# Designing a minibinder against a Tlde1 domain-containing protein

A methionine on a surface loop marks this site, with aromatic side chains and arginines elsewhere on the same face. It belongs to a Tlde1 domain-containing protein from unclassified Hyphomicrobiales, the target of a 78-residue minibinder.

Target sequence, possibly one domain of the protein: MASLPAEEPVTREERAPRGSAVTLPGPADRYAVYDITAQTVYLPSGERLEAHSGYGAMFDDPRHVSKKMRGPTPPNVYNLRMREALFHGVEAIRMLPVDSGKMYGRDGILAHSYMLGPRGDSNGCVSFRDYPRFLAAFKRGEVKQMIVVAKLENQPITNPLLSWLSPR

Starting binder: QNLIFLFEHKGKKLYLHKKLKIFYIEINGKIKPLPVAQDIGDKFLKKVMKKKTSKERKDFLKKEFGDDFIEDMIKQVR

Here is the predicted structure of the unmutated complex.
């Protein structure tokens, strides 16, 4: 009796967590990448900015992106637009999702400075430690979109010499 | 002023500024912004404005944001 039923419930579509294959921006690109797990926004200039999303127990935990007002920013592609009025005294940037189906019913996502204490908690907005630097990049046209991912894919090391040079 | 009274929570009055879409709370006779770090959006505003009583508005917020949301945000106000 060597064979067992090989029927696995793969269709519940539970996949092992994986990094996203999103490419980091180069100088000619006009998008930023926010990696929730890495707590980092990557700019086309090569700058890396500390950023956070989520509140309390769900802070920076991409397993909770579906949780309204608690979870991190839902992974998506967002078009950026200046908010019409100041938000708590800040020139916040609206993050308008390209795919409304991947928002879990959440809306009102912004980029802004820290507002909920010193570690950068938010109710789902992207909260920057040094927001003026991100705001400046947006205003000069360096970024028009932000791609949010739970975690970037680690690239395999195929040449030992290259592992010295990467990853950045 | 575009403040709309929502409900009272443990003796503190909660308001919504309908244009800024920011919650405010009255503490010790002063009205201060509740530091909610997310825009509430037009859909939320429309739904809460349709609620006619404080009880309905309070129940709606608890359903949308969780039972402890208001107290958690009040702790952030100085």
């Amino acid at each position: 009796m060597a064979s067992l039923p090989a029927e696995e419930p793969v269709t519940r579509e539970e996949r092992a967590p994986r990094g996203s294959a999103v490419t980091l921006p180069g100088p000619a690109d006009r998008y930023a990448v926010y990696d929730i797990t890495a707590q980092t926004v990557y700019l086309p200039s090569g700058e890396r900015l500390e950023a956070h999303s989520g509140y309390g127990a769900m802070f920076d935990d991409p397993r909770h992106v579906s949780k309204k007002m608690r979870g991190p920013t839902p992974p998506n592609v967002y078009n950026l637009r200046m908010r019409e009025a100041l938000f708590h005294g800040v020139e916040a940037i609206r993050m308008l999702p390209v795919d409304s189906g991947k928002m879990y019913g959440r809306d009102g996502i912004l980029a802004h400075s820290y507002m909920l204490g010193p570690r950068g908690d938010s109710n789902g907005c992207v909260s920057f430690r040094d927001y003026p630097r991100f705001l400046a990049a947006f205003k000069r046209g360096e970024v028009k979109q932000m791609i949010v991912v739970a975690k970037l894919e680690n690239q395999p090391i195929t040449n030992p010499l290259l592992s010295w040079l990467s990853p950045r | 002023q575009n403040l709309i009274f929502l409900f009272e929570h443990k003796g503190k009055k909660l308001y919504l500024h309908k244009k800024l879409k920011i919650f405010y709370i009255e503490i010790n006779g002063k009205i201060k912004p509740l530091p909610v770090a997310q825009d509430i959006g037009d859909k939320f505003l429309k739904k809460v404005m349709k609620k006619k009583t404080s009880k309905e508005r309070k129940d709606f917020l608890k359903k949308e944001f969780g039972d402890d949301f208001i107290e958690d945000m009040i702790k952030q106000v100085r």

Every structure and outcome here is a computed prediction, and none is a laboratory measurement. Each variant is built on, and compared with, the best design so far, called the template.

## A37P and F65M

Binder A37, in a loop, rests against target L116 and S122 and hydrogen-bonds to N123 through its backbone. Binder F65, on the second helix, lies against target M69. With proline and methionine in their places, the variant ranks worse.

No reliable pose emerges. Proline lacks a backbone NH and might disturb the pairing with N123, but either edit could be responsible.

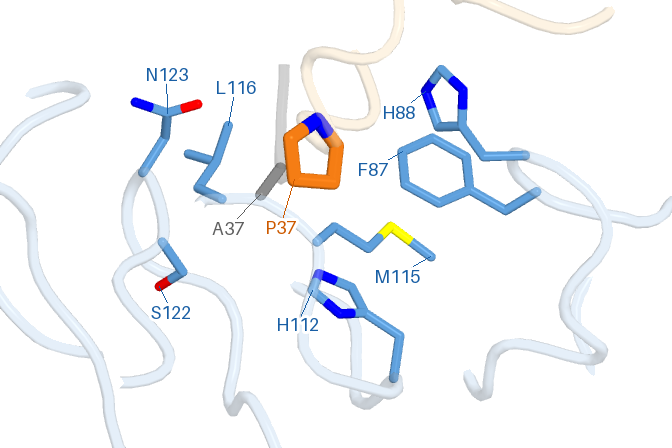
A37P near target H112, L116, S122 and N123, with the old side chain gray, the new one orange and target residues blue. In every panel, a dashed line is a polar contact in that particular model; only those that persist from model to model count as bonds in the text.

## A37V and F65Y

The same positions now change differently: the alanine beside target N123 becomes a branched valine, and the phenylalanine on target M69 gains a hydroxyl. This variant is expected to be a weaker binder.

Its placement is uncertain, so crowding at 37 cannot be separated from added polarity at 65.

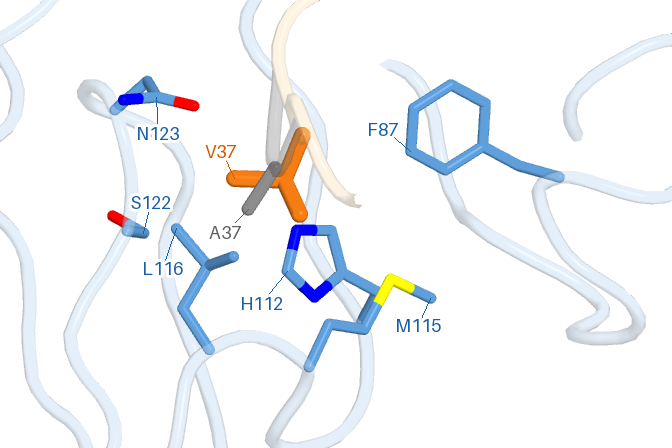
A37V among target H112, M115, L116, S122 and N123.

## L34D

Binder L34, a loop residue that only grazes target H88, becomes aspartate. The variant ranks far worse.

It has no dependable pose, and so faint a contact does not explain the drop. The leucine may support the binder's own structure.

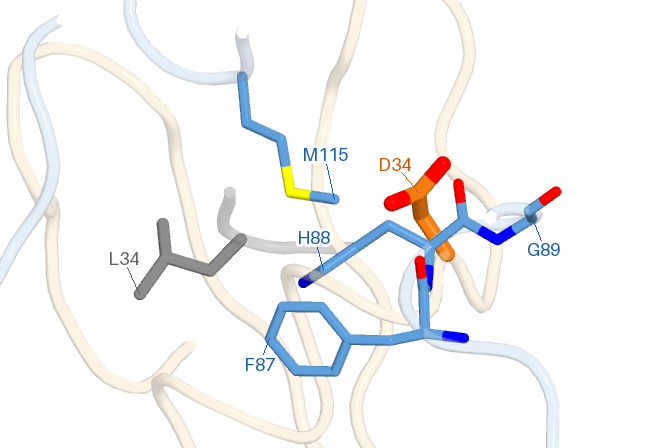
L34D, laid onto the template's pose, near target F87, H88 and M115.

## L34I and D68L

Here L34, at the edge of target H88, becomes isoleucine, while binder D68, a loop residue brushing target R70, becomes leucine. A weaker binder is expected.

The model cannot place it with confidence. Either the altered shape at 34 or the lost charge near R70 might matter.

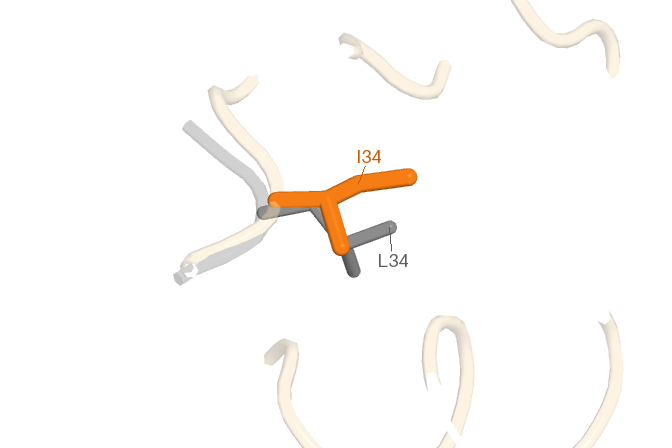
L34I, with no target residue close enough to draw.

## A37F and E64T

An aromatic ring replaces A37 beside target L116, S122 and N123. Threonine replaces binder E64, which forms a salt bridge from the second helix to target K68. Together the edits rank worse.

Again the pose is unresolved. The ring may be too large, and threonine cannot form a salt bridge, but neither effect is isolated.

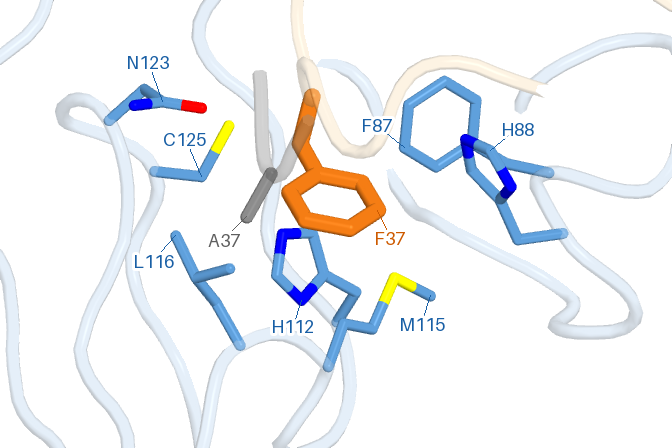
A37F near target F87, H112, M115, L116 and N123.

## A37S and G41N

A37, against target L116, S122 and N123, gains a hydroxyl. Binder G41, a loop residue scarcely reaching target D107, becomes asparagine. The result is expected to be a stronger binder and becomes the template.

S37 hydrogen-bonds to target H112, nestles against M115, L116, S122 and N123, and keeps a backbone bond to N123. N41 hydrogen-bonds to D107. Meanwhile, binder V36 loses its backbone bond to target H88, and binder Q38 loses its bond to the D107 backbone and its packing on N123. The new polar contacts plausibly outweigh these losses, though the edits share the credit.

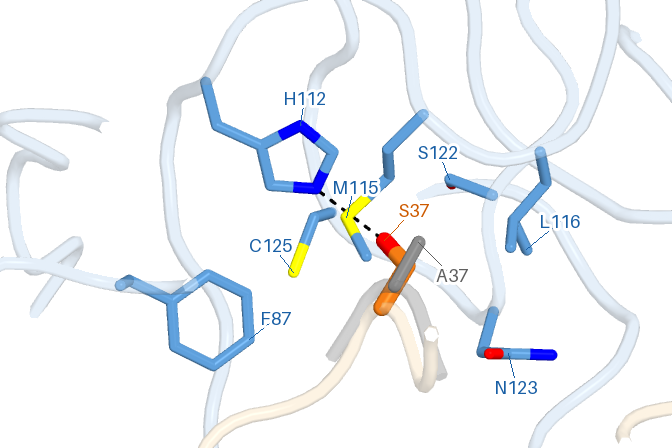
A37S surrounded by target H112, M115, L116, S122 and N123.

## S37N

The serine that hydrogen-bonds to target H112 gives way to a larger polar residue, asparagine. This ranks worse than the template.

N37 reaches target F87 and bonds to the N123 backbone, and binder Q38 regains its bond to D107. However, N37 merely packs against H112, suggesting that polarity helps here only with suitable length and geometry.

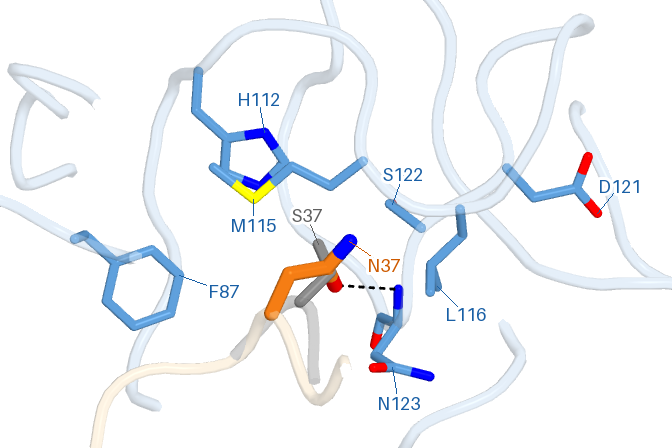
S37N near target F87, H112, M115, S122 and N123.

## S37V

Valine now replaces S37, removing the hydroxyl that meets target H112. The variant is expected to be a far weaker binder.

V37 touches the same neighbors, and the bonds from binder V36 to H88 and Q38 to D107 return, but the H112 hydrogen bond is gone. Together with S37N, this suggests that a small side chain able to bond to the histidine matters more than extra packing.

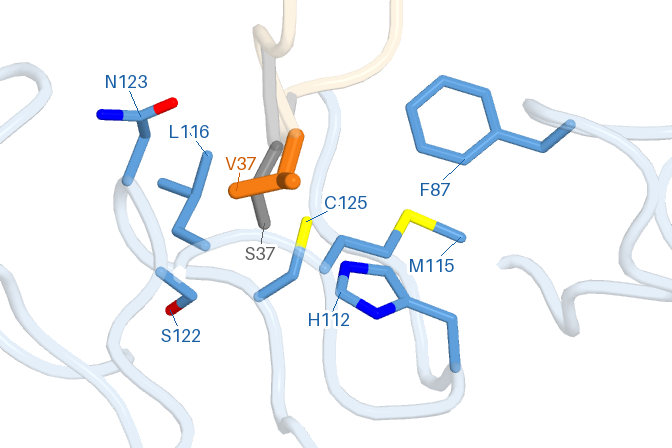
S37V among target H112, M115, L116, S122 and N123.

## Q76N

Binder Q76, in the C-terminal loop, hydrogen-bonds to target Y55 and leans on L116 in the template. Shortening it to asparagine gives a variant that ranks better, and the edit is carried forward.

N76 makes no persistent target contact, while binder D68 now packs against target R70. A small repositioning may help, but the contacts do not clearly explain the gain.

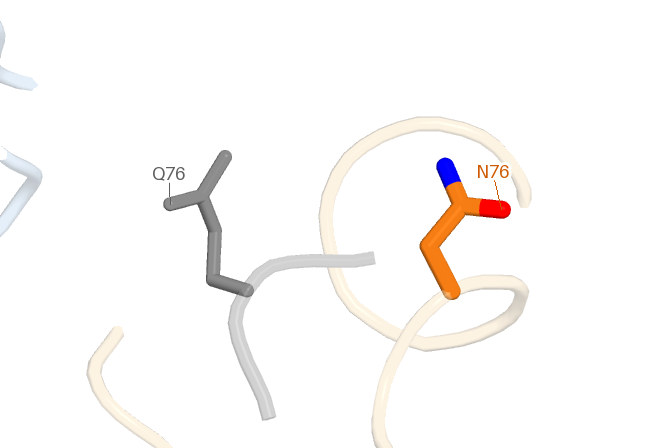
Q76N, with the old binder laid onto the new pose and no target residue close enough to draw.

## D72V

Binder D72, on the third helix, lies against target Y55 and forms a salt bridge with R70. Valine removes its charge. The variant ranks far better and takes over as the template.

V72 packs against target Y55, M69 and R70. Binder M73 shifts from Y55 to M69, binder F69 leaves M69, and binder D68 stops packing on R70. A tyrosine ring, a methionine and the aliphatic stem of an arginine make a largely nonpolar patch. Valine probably covers it without the cost of stripping water from a carboxylate.

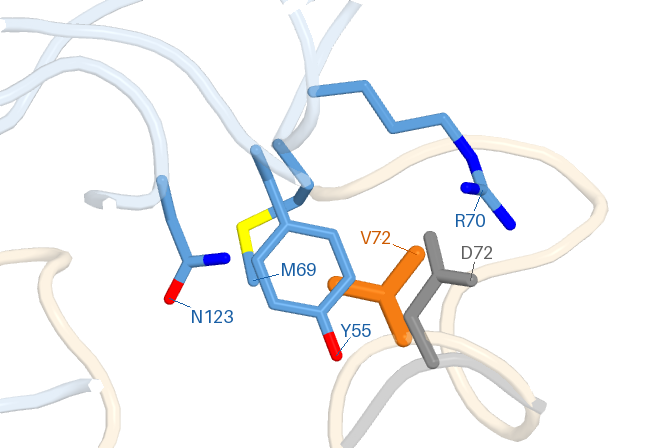
D72V beside target Y55, M69 and R70.

## L20Y

Binder L20, in a loop, hydrogen-bonds to target R83 through its backbone. With tyrosine here, the variant ranks about the same, and the template keeps leucine.

Y20 makes the same bond and adds nothing, as one might expect of a contact that does not use the side chain.

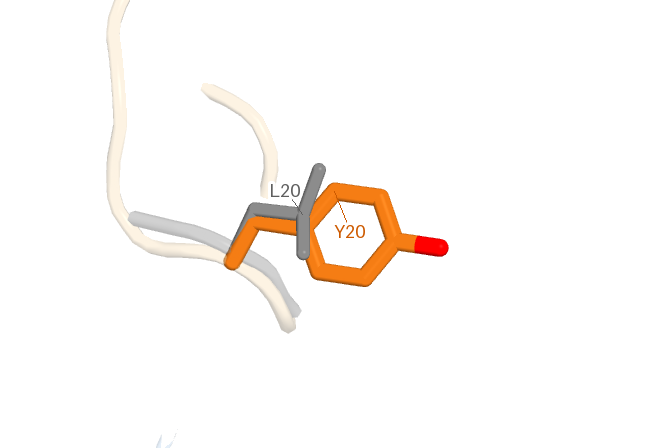
L20Y, with no target residue close enough to draw.

## D39W

Binder D39, in the same loop as S37, forms salt bridges with target R83 and R94, pairs its backbone with G108, and packs on G108 and L110. With tryptophan in its place, a far weaker binder is expected.

No trustworthy pose is found. The likely cause is the lost charge between the arginines, perhaps compounded by bulk.

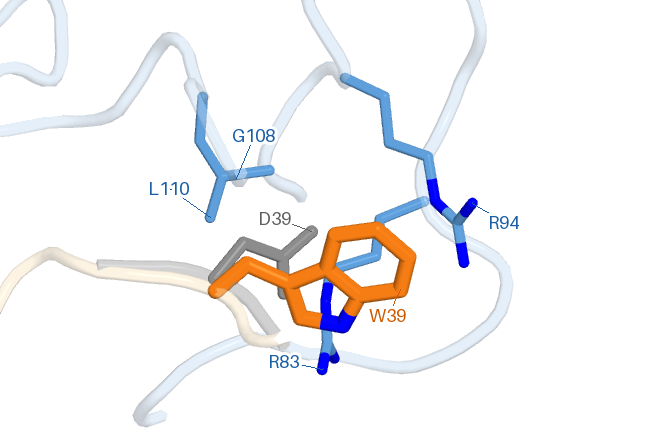
D39W near target R83, R94, G108 and L110.

## S37M and Q38A

Methionine replaces S37, which bonds to target H112 and N123. Alanine replaces binder Q38, which touches target M69 and bonds to the D107 backbone. The pair ranks far worse.

The binding mode is uncertain. Both edits remove hydrogen-bonding side chains, and their shares of the loss are unknown.

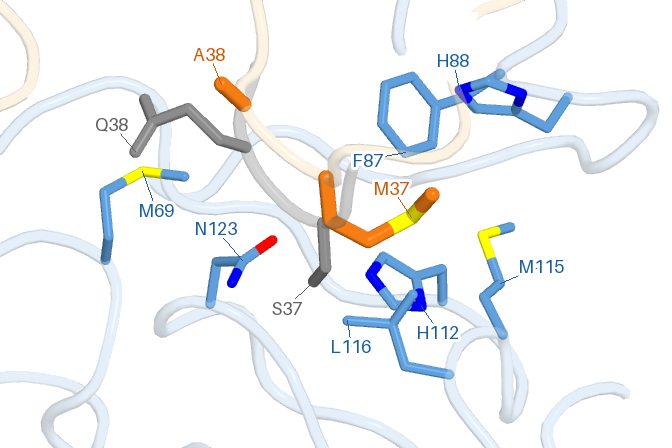
S37M and Q38A near target M69, H112, M115, L116 and N123.

## D39N

Asparagine keeps the approximate shape of D39 but drops the charge that pairs with target R83 and R94. This variant is expected to be a far weaker binder.

N39 still packs on G108 and L110 and hydrogen-bonds to R83, but the salt bridges and the backbone pairing with G108 disappear. Binder S37 also loses its bond to H112 and its packing on L116 and N123. Gains elsewhere, including a salt bridge from binder K21 to target E84, do not compensate. With size nearly unchanged, charge appears to be what holds this loop in place.

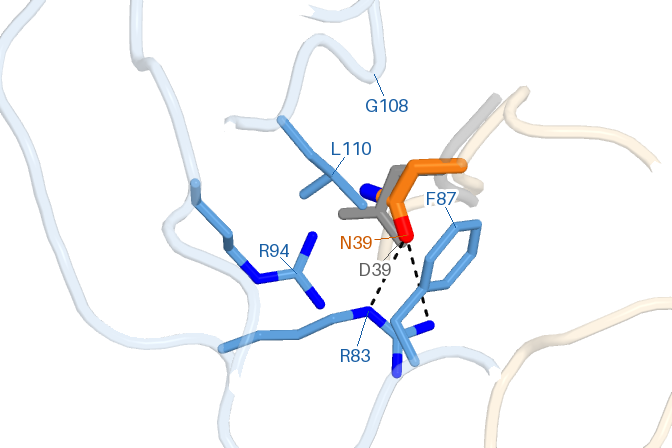
D39N beside target R83, R94, G108 and L110.

## V36F and D39L

Binder V36, a loop residue lightly touching target M69, F87, H88, M115 and N123, becomes phenylalanine. D39, the partner of target R83 and R94, becomes leucine. The combination ranks far worse.

The model settles on no convincing pose. Losing the charge fits the other results at 39, so the effect of V36F remains unknown.

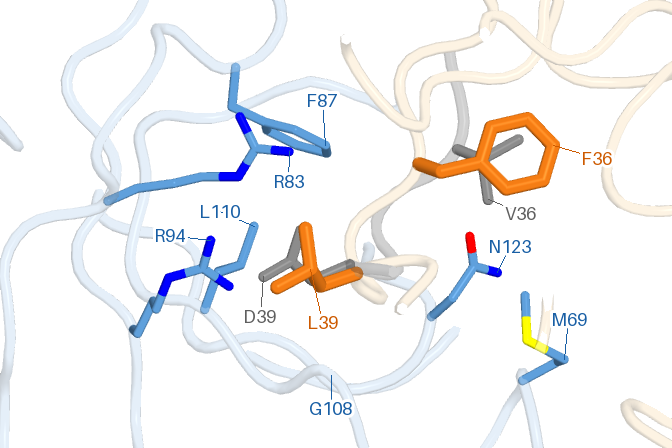
V36F and D39L near target M69, R83, F87, R94 and L110.

## What this target wants from a binder

The best design overall carries A37S, G41N, D72V and Q76N. It ranks far better than the start, and its interface is predicted with confidence.

Final binder: QNLIFLFEHKGKKLYLHKKLKIFYIEINGKIKPLPVSQDINDKFLKKVMKKKTSKERKDFLKKEFGDDFIEVMIKNVR

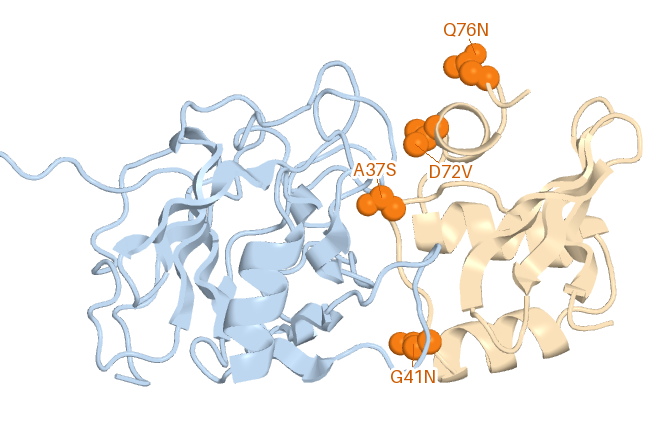
The final complex, with the target pale blue, the binder pale orange and side chains that differ from the start as orange spheres.

The predictions favor an interface centered on binder residues 37 to 39. Position 39 prefers aspartate, with its negative charge facing target R83 and R94. Position 37 prefers serine, small enough to sit by target M115, L116 and S122 while bonding to H112. Backbone bonds to target N123 and G108 secure this loop, and binder Q38 bridges target M69 and D107.

On the third helix, the predictions favor a compact nonpolar side chain at binder position 72, against target Y55, M69 and R70. Binder F65 and M73 add to the cover over M69, D68 forms a salt bridge with R70, and I22 rests on target F87 and H88, though none of these is tested alone. Position 20 accepts leucine or tyrosine. Asparagine is favored over glutamine at 76 for unclear reasons, while N41 is never isolated and its bond to D107 is absent from the final model.

The predictions argue against neutralizing binder position 39, replacing the serine at 37 with something larger or nonpolar, and placing aspartate at 34 or 72.